A tyrosine on a strand of the target, a bacterial RNA-binding S4 domain-containing protein, sits where a strand and a helix of a 71-residue minibinder meet its surface. The structures here are computed, and every verdict on binding is drawn from them, with no measurement behind it.

Target sequence: MIEAVYDVTIRDESIRLGQFLKLANLIESGAEAKEVIADGLVSVNDEVETRRGRQLAIGDVVSVGGMSVRVVSGTDDLPAP

Starting binder: GPPRERFVIDGIETTLLRRDGRRLYFEARPRSRGEQRRFMRAMQSLAASGEIRIDRLDVRNIPMRLEIEAQ

The predicted pose of the binder on its target:
């Protein structure tokens, strides 16, 4: 099965896993994030991650619920004028 | 710069910034977190149905910025 992979831009050079799930709208709340992560439903770079505070780096791929999204830098989303 | 088209999706003001073939770059200006969540779910649903491919979402600020490909 081919899963869609798209980029989600973060503000800094890293972000905690739980914050990223909320930022990317993959879960609705921090309580849900804690639940799905603890239940082993989330992977980072194809390895199950059970720590909500796992620091994600630029280039990491997070998977949950059949969705995969990549953490990217916000350095240049659009061409300069 | 090039002229920008404005339109409204689900009551949310959007602006097409650039079109490169099937690739669209646009901004959206939800007025609340509830509007933002609904917009994001709609985009994710369209991607799941294969009607679009989402390339990048930048939702750190308002306006949100999106890069998508029409399928």
């Amino acid at each position: 099965m081919i899963e869609a992979v798209y980029d989600v831009t973060i503000r800094d050079e890293s972000i905690r896993l739980g914050q990223f799930l909320k930022l990317a709208n993959l879960i609705e709340s921090g309580a849900e994030a804690k639940e799905v992560i603890a239940d082993g439903l989330v992977s980072v770079n194809d390895e199950v991650e059970t720590r909500r505070g796992r620091q994600l780096a630029i280039g990491d791929v997070v998977s949950v619920g059949g969705m995969s999204v990549r953490v990217v830098s916000g350095t240049d989303d659009l061409p300069a004028p | 710069g090039p002229p920008r088209e404005r339109f409204v999706i689900d009551g949310i003001e959007t602006t097409l910034l650039r079109r490169d073939g099937r690739r669209l770059y646009f901004e959206a200006r939800p007025r609340s977190r509830g509007e933002q969540r609904r917009f994001m779910r709609a985009m994710q649903s369209l991607a799941a149905s294969g009607e679009i491919r989402i390339d990048r979402l930048d939702v750190r600020n308002i306006p949100m910025r999106l890069e998508i490909e029409a399928q």

That tyrosine is the target's Tyr6. The binder's fourth strand pairs with the backbone of target Asp7 and Thr9, its helix lies against target Ala24, Asn25 and Glu28, and its sheet meets Leu78 in the target's tail. Each variant is compared with the parent sequence, the best design up to that point.

The first variant has phenylalanine in place of binder Asp58, a fourth-strand residue resting against target Thr9. It comes out behind in the prediction, with no reliable placement on the target. The ring may be hard to accommodate among its present neighbours.

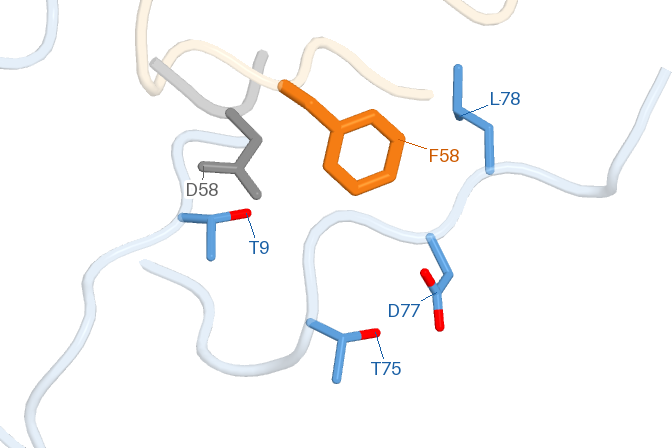
Phenylalanine in place of Asp58 near target Thr9 and Asp77, with the old side chain gray, the new one orange and target residues blue. Only one of the repeated predictions is pictured each time, with dashes for its possible hydrogen bonds; the text follows the consensus of the predictions, so the two can differ.

Next come methionine in place of Arg41 and leucine in place of Arg56. On the binder's helix, Arg41 forms a salt bridge with target Glu28, while on the strand Arg56 lies against target Asp7. Predicted affinity decreases, and the binding mode becomes uncertain. Removing positive charge beside acidic residues is a plausible cause, though the two replacements cannot be separated.

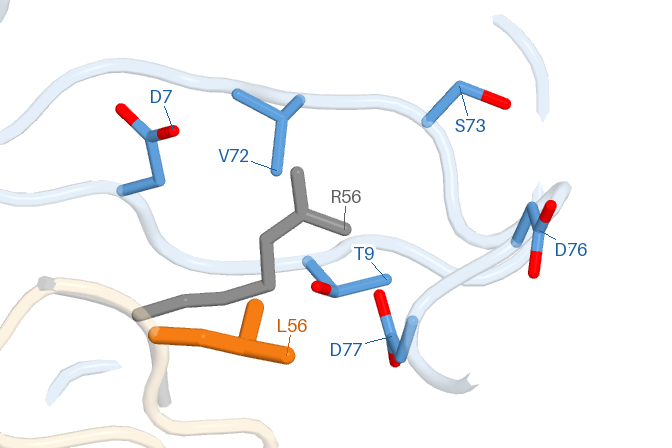
Leucine in place of Arg56 near target Asp7 and Thr9, overlaid on the parent's pose.

Binder Leu57 touches target Tyr6 and makes backbone hydrogen bonds with Asp7 and Thr9. With isoleucine in its place, predicted affinity is essentially unchanged, and the parent sequence stays. Isoleucine keeps these contacts, although binder Leu17 loses touch with target Leu78. Either aliphatic side chain seems to suit the strand pairing.

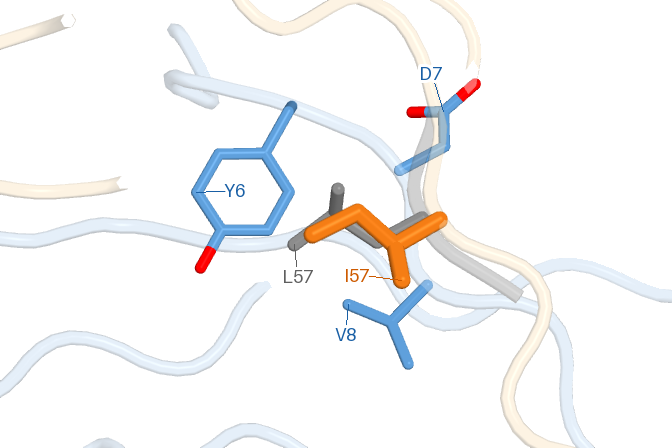
Isoleucine in place of Leu57 beside target Tyr6, Asp7 and Val8.

Another variant puts phenylalanine in place of Arg18, on the binder's second strand, and glutamate in place of Arg33, on its helix. These arginines only graze target Pro79 and Lys22, respectively. The pair comes out behind in the prediction and finds no dependable position. Such faint original contacts do not explain the loss.

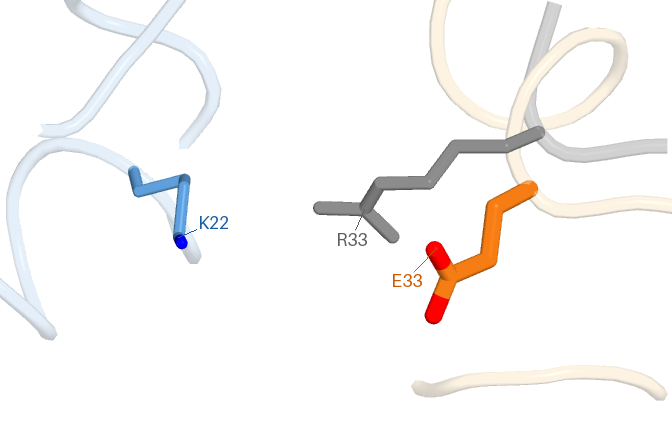
Glutamate in place of Arg33 near target Lys22, overlaid on the parent's pose.

Methionine is then tried in place of both Arg37 and Arg56, binder residues that lean on target Glu28 and Asp7, respectively. Predicted affinity falls, and the complex is poorly defined. This is another setback involving Arg56, which suggests that its charge is useful near Asp7, but neither variant tests it alone.

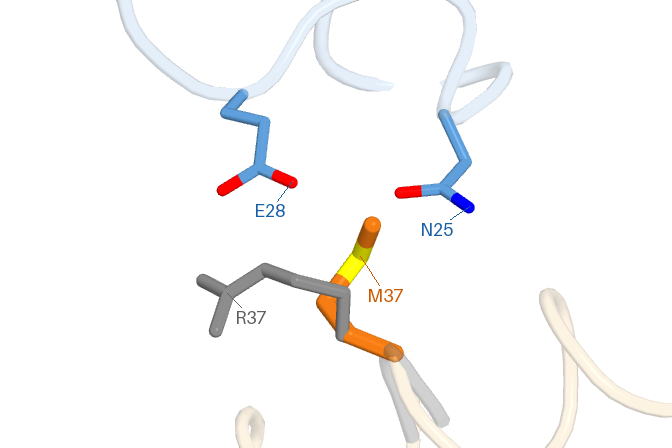
Methionine in place of Arg37 near target Asn25 and Glu28, overlaid on the parent's pose.

Serine in place of Arg37, by itself, shortens the helical side chain that reaches target Glu28. This variant comes out ahead in the prediction and becomes the parent sequence. Ser37 hydrogen-bonds to target Asn25, with its backbone also taking part, while binder Leu17 slips from target Leu78. A small polar residue probably lets the helix settle against the asparagine.

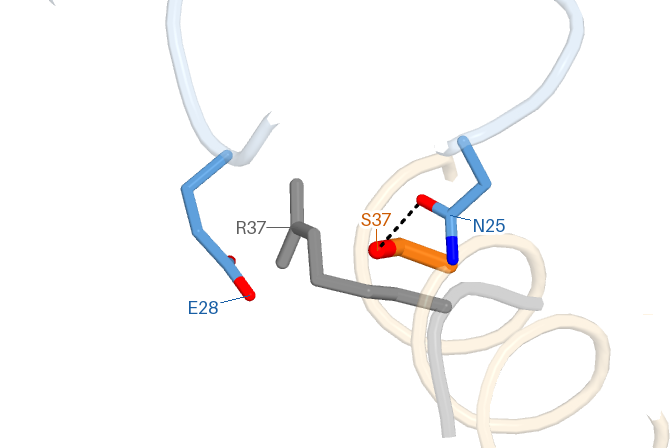
Serine in place of Arg37, with target Asn25 and Glu28.

The following variant carries methionine in place of Leu17 and leucine in place of Gln44. Binder Leu17, on the second strand, now has no lasting target contact, whereas the helical Gln44 hydrogen-bonds to target Tyr6 and the backbone of Ala24. Predicted affinity decreases sharply, and no convincing arrangement emerges. Leucine cannot make those hydrogen bonds, so it is the likelier cause.

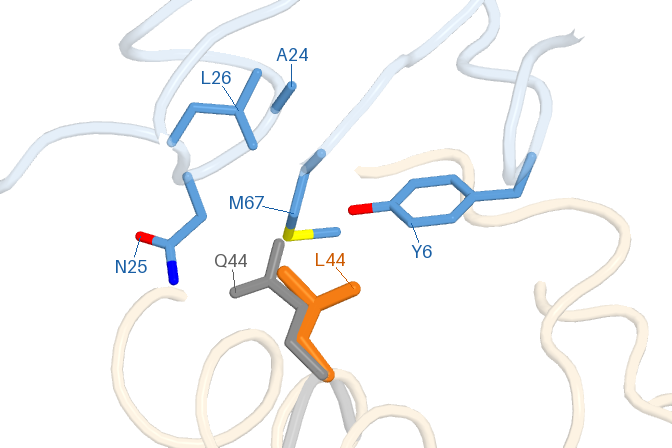
Leucine in place of Gln44 near target Tyr6, Ala24 and Asn25, overlaid on the parent's pose.

Histidine in place of binder Tyr25 is combined with valine in place of Ile54. The tyrosine, on the third strand, covers target Leu78 and Pro79, and the isoleucine, on the fourth, presses against target Tyr6. The variant comes out far behind in the prediction, without a trustworthy placement. Both replacements are smaller, so either may leave hydrophobic surface uncovered.

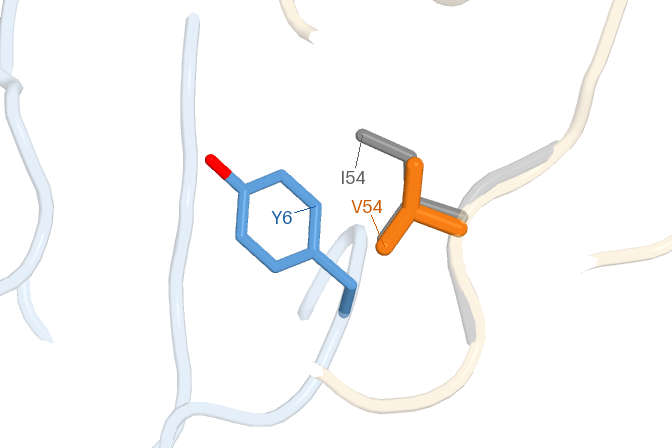
Valine in place of Ile54 beside target Tyr6, overlaid on the parent's pose.

Phenylalanine in place of Asp58 returns, now in the Ser37 parent, where the aspartate still touches target Thr9. Predicted affinity drops steeply, and the binder's position is again unresolved. Serine on the helix evidently does not help the strand accept the ring.

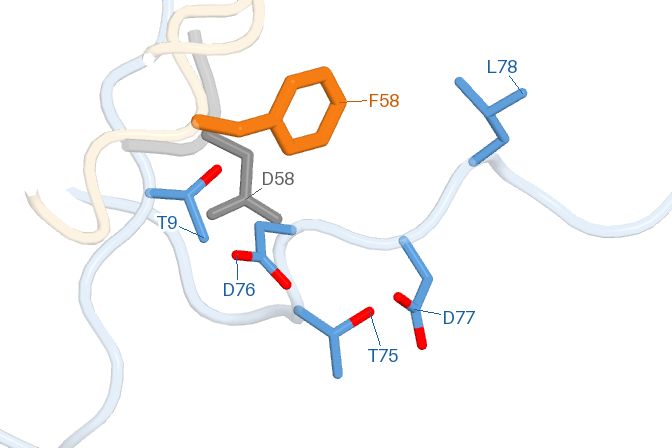
Phenylalanine in place of Asp58 near target Thr9, Asp76 and Asp77.

Two helix replacements follow, glutamate in place of Arg33 and lysine in place of Gln44. The arginine brushes target Lys22, and the glutamine links target Tyr6 and Ala24. This combination lands far behind in the prediction, with no settled binding mode. Lysine can donate hydrogen bonds but cannot accept them as an amide does, which may matter, although Glu33 could also contribute.

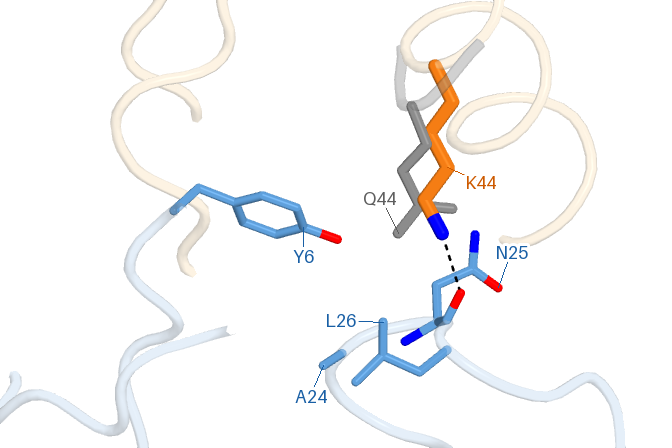
Lysine in place of Gln44 among target Tyr6, Ala24, Asn25 and Leu26.

Methionine in place of Arg4, a binder loop residue with no persistent target contact, accompanies isoleucine in place of the hydrogen-bonding Gln44. Predicted affinity decreases greatly, and the docking is unreliable. Since Arg4 contributes no steady contact, suspicion again falls on the missing amide.

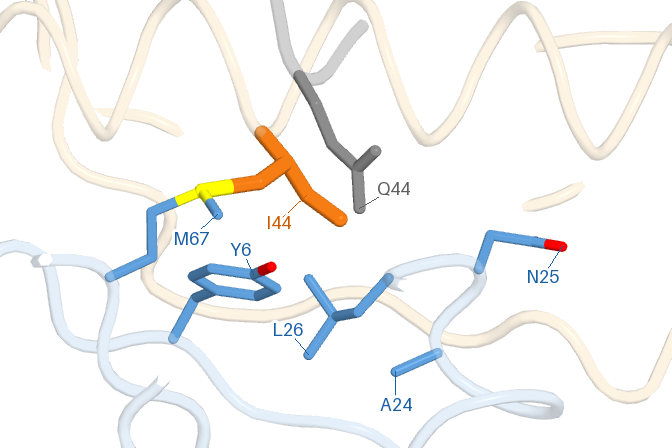
Isoleucine in place of Gln44 near target Tyr6, Ala24 and Asn25.

Valine in place of Ile54 is next paired with aspartate in place of Glu67. The isoleucine contacts target Tyr6, and the glutamate, on the binder's fifth strand, contacts target Leu78. The result is far behind in the prediction and cannot be placed with assurance. Each side chain loses a carbon and some reach. Valine is common to two large losses, which implicates it without isolating it.

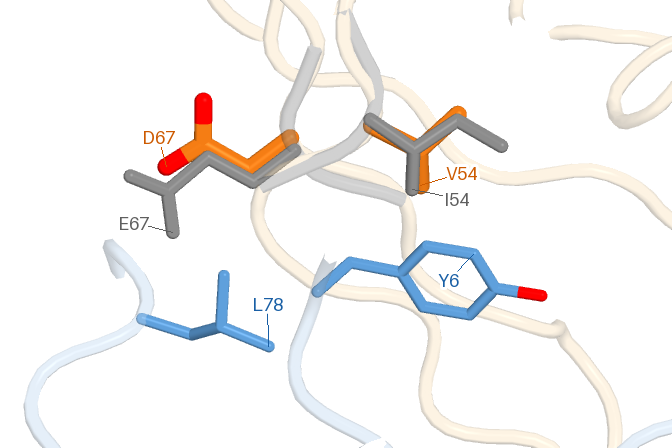
Valine in place of Ile54 and aspartate in place of Glu67, with target Tyr6 and Leu78, overlaid on the parent's pose.

Binder Asp55 pairs through its backbone with target Asp7. With histidine in place of Asp55, predicted affinity increases, and the replacement joins the parent sequence. The backbone hydrogen bond is the same as before, so the contacts do not account for the gain. Removing a negative charge near an acidic target strand may help.

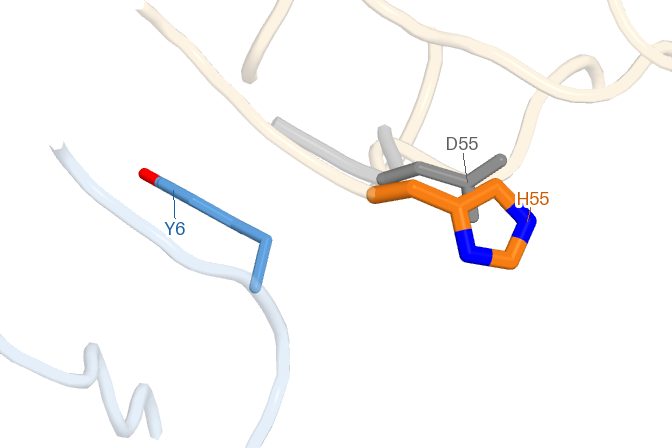
Histidine in place of Asp55 near target Tyr6.

Phenylalanine now goes in place of both Gln44 and Asp58. In this parent the glutamine hydrogen-bonds to target Asn25 as well as Tyr6 and Ala24, and the aspartate rests on target Thr9. The variant comes out far behind in the prediction, its orientation uncertain. Both positions have figured in earlier losses, and either could be responsible.

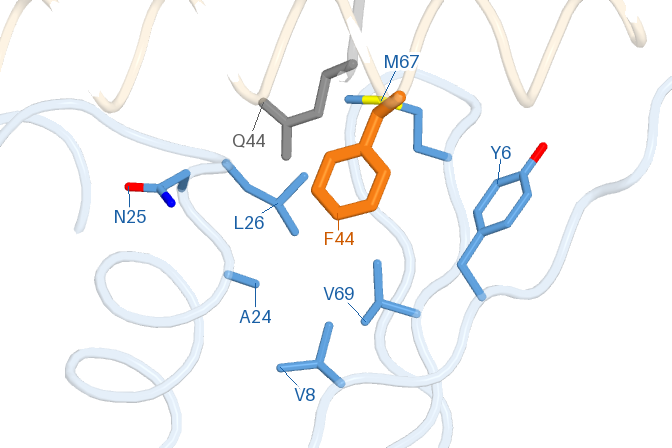
Phenylalanine in place of Gln44 near target Tyr6, Ala24 and Asn25.

The next variant has tryptophan in place of binder Tyr25, which now touches target Pro79, and proline in place of Val59, which meets target Leu23 from the loop after the fourth strand. It comes out ahead in the prediction, and both replacements are kept. Trp25 spans target Leu78 and Pro79, while Pro59 reaches Val8 as well as Leu23. Broader hydrophobic coverage and a stiffer loop could each help, but their shares are unknown.

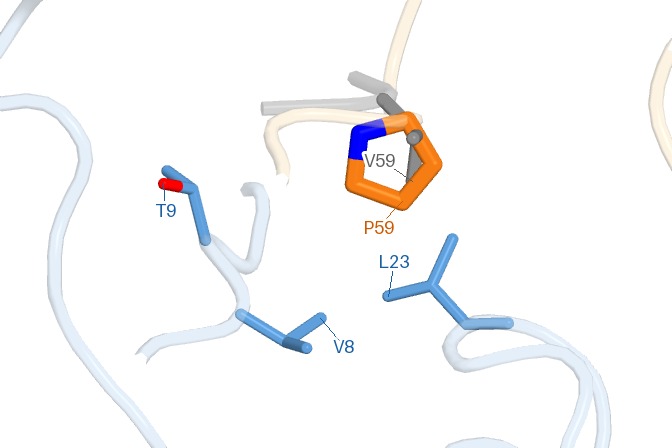
Proline in place of Val59, with target Val8, Thr9 and Leu23.

Phenylalanine in place of Gln44 is then tested alone, at the helix position bonded to target Tyr6, Ala24 and Asn25. Predicted affinity decreases sharply, leaving no credible docked arrangement. Here the loss belongs to position 44 alone. Taken with the leucine, lysine and isoleucine variants, it suggests that this polar site needs the size and hydrogen bonding of glutamine.

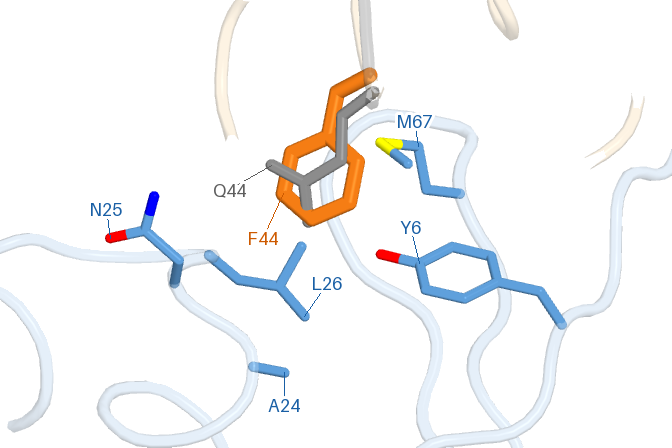
Phenylalanine in place of Gln44 among target Tyr6, Ala24, Asn25 and Leu26.

Phenylalanine in place of Asp58 is now joined by alanine in place of Arg60. Binder Asp58 touches target Thr9 and sits near the like charge of Asp77. Arg60, in the binder's loop, lies along target Thr9, Ile10 and Arg11, with a backbone hydrogen bond to Arg11 and a salt bridge to Asp77. Predicted affinity increases, and this becomes the parent sequence.

Phe58 rests on target Thr9, and Ala60 only skims Arg11 and Leu23. Binder Arg56 gains contact with Thr9, and Leu57 adds a hydrogen bond to it. Every earlier Phe58 variant retained Arg60, so alanine may make room for the ring, which also removes a repulsion from Asp77. The parent has changed too, however, and neither replacement can take sole credit.

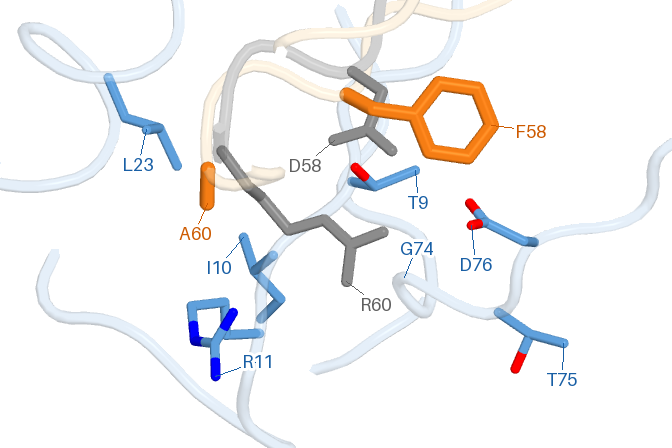
Alanine in place of Arg60 and phenylalanine in place of Asp58, near target Thr9, Ile10, Arg11 and Leu23.

A further variant has lysine in place of Arg18 and arginine in place of Ala60. Binder Arg18 now lies against target Pro79 and hydrogen-bonds to its backbone, while Ala60 lightly touches target Arg11 and Leu23. The variant comes out far behind in the prediction. Lys18 holds no steady contact, and Arg60 presses against the like-charged target Arg11. The binder shifts, its Gln36 meeting target Asn25 and its Leu57 meeting Ala24, but Trp25 leaves Pro79 and Ser37 loses its bonds to Asn25. Both the lost anchor and the repulsion may contribute.

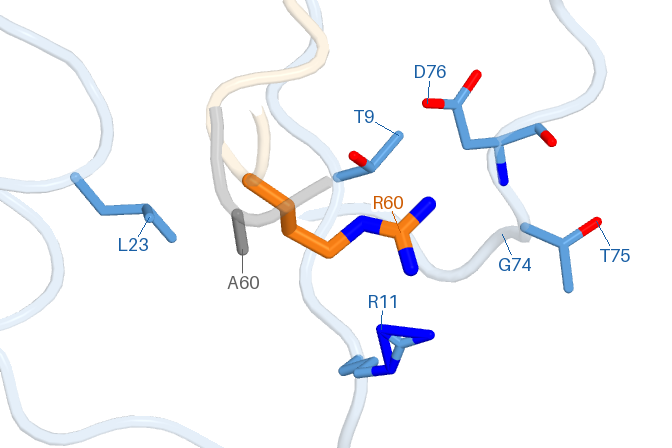
Arginine in place of Ala60 near target Thr9, Arg11 and Leu23.

The best design overall carries Trp25, Ser37, His55, Phe58, Pro59 and Ala60. It comes out far ahead of the starting binder in the prediction, and its interface is modelled with confidence.

Final binder: GPPRERFVIDGIETTLLRRDGRRLWFEARPRSRGEQSRFMRAMQSLAASGEIRIHRLFPANIPMRLEIEAQ

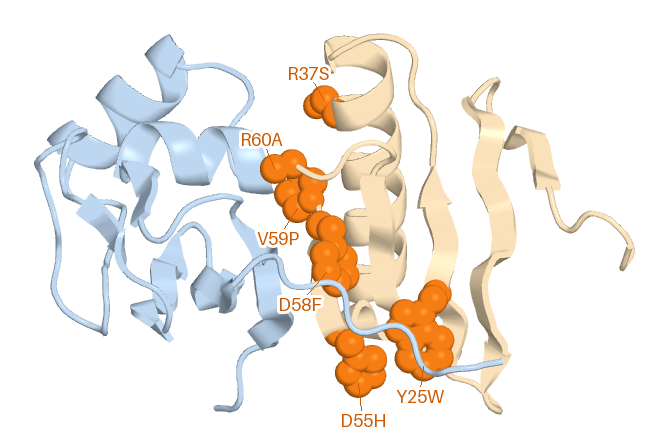
The final complex, with the target pale blue, the binder pale orange and side chains that differ from the start as orange spheres.

For this target, the predictions favor a binder strand paired with target Asp7 and Thr9, with isoleucine at binder position 54 and leucine or isoleucine at 57 against target Tyr6. Histidine is preferred to aspartate at 55. On the helix they favor glutamine at 44, bonded to target Tyr6, Ala24 and Asn25, and a small polar serine at 37. Arginines at 41 and 56, facing target Glu28 and Asp7, appear worth keeping, though neither was changed alone.

On evidence from paired replacements, they also favor tryptophan at 25 and arginine at 18 against the target's tail, proline at 59 against target Val8 and Leu23, and phenylalanine at 58 when alanine occupies 60. They argue against hydrophobic residues or lysine at 44 and, less directly, against shortening Ile54 or combining Phe58 with an arginine at 60 beside the target's Arg11.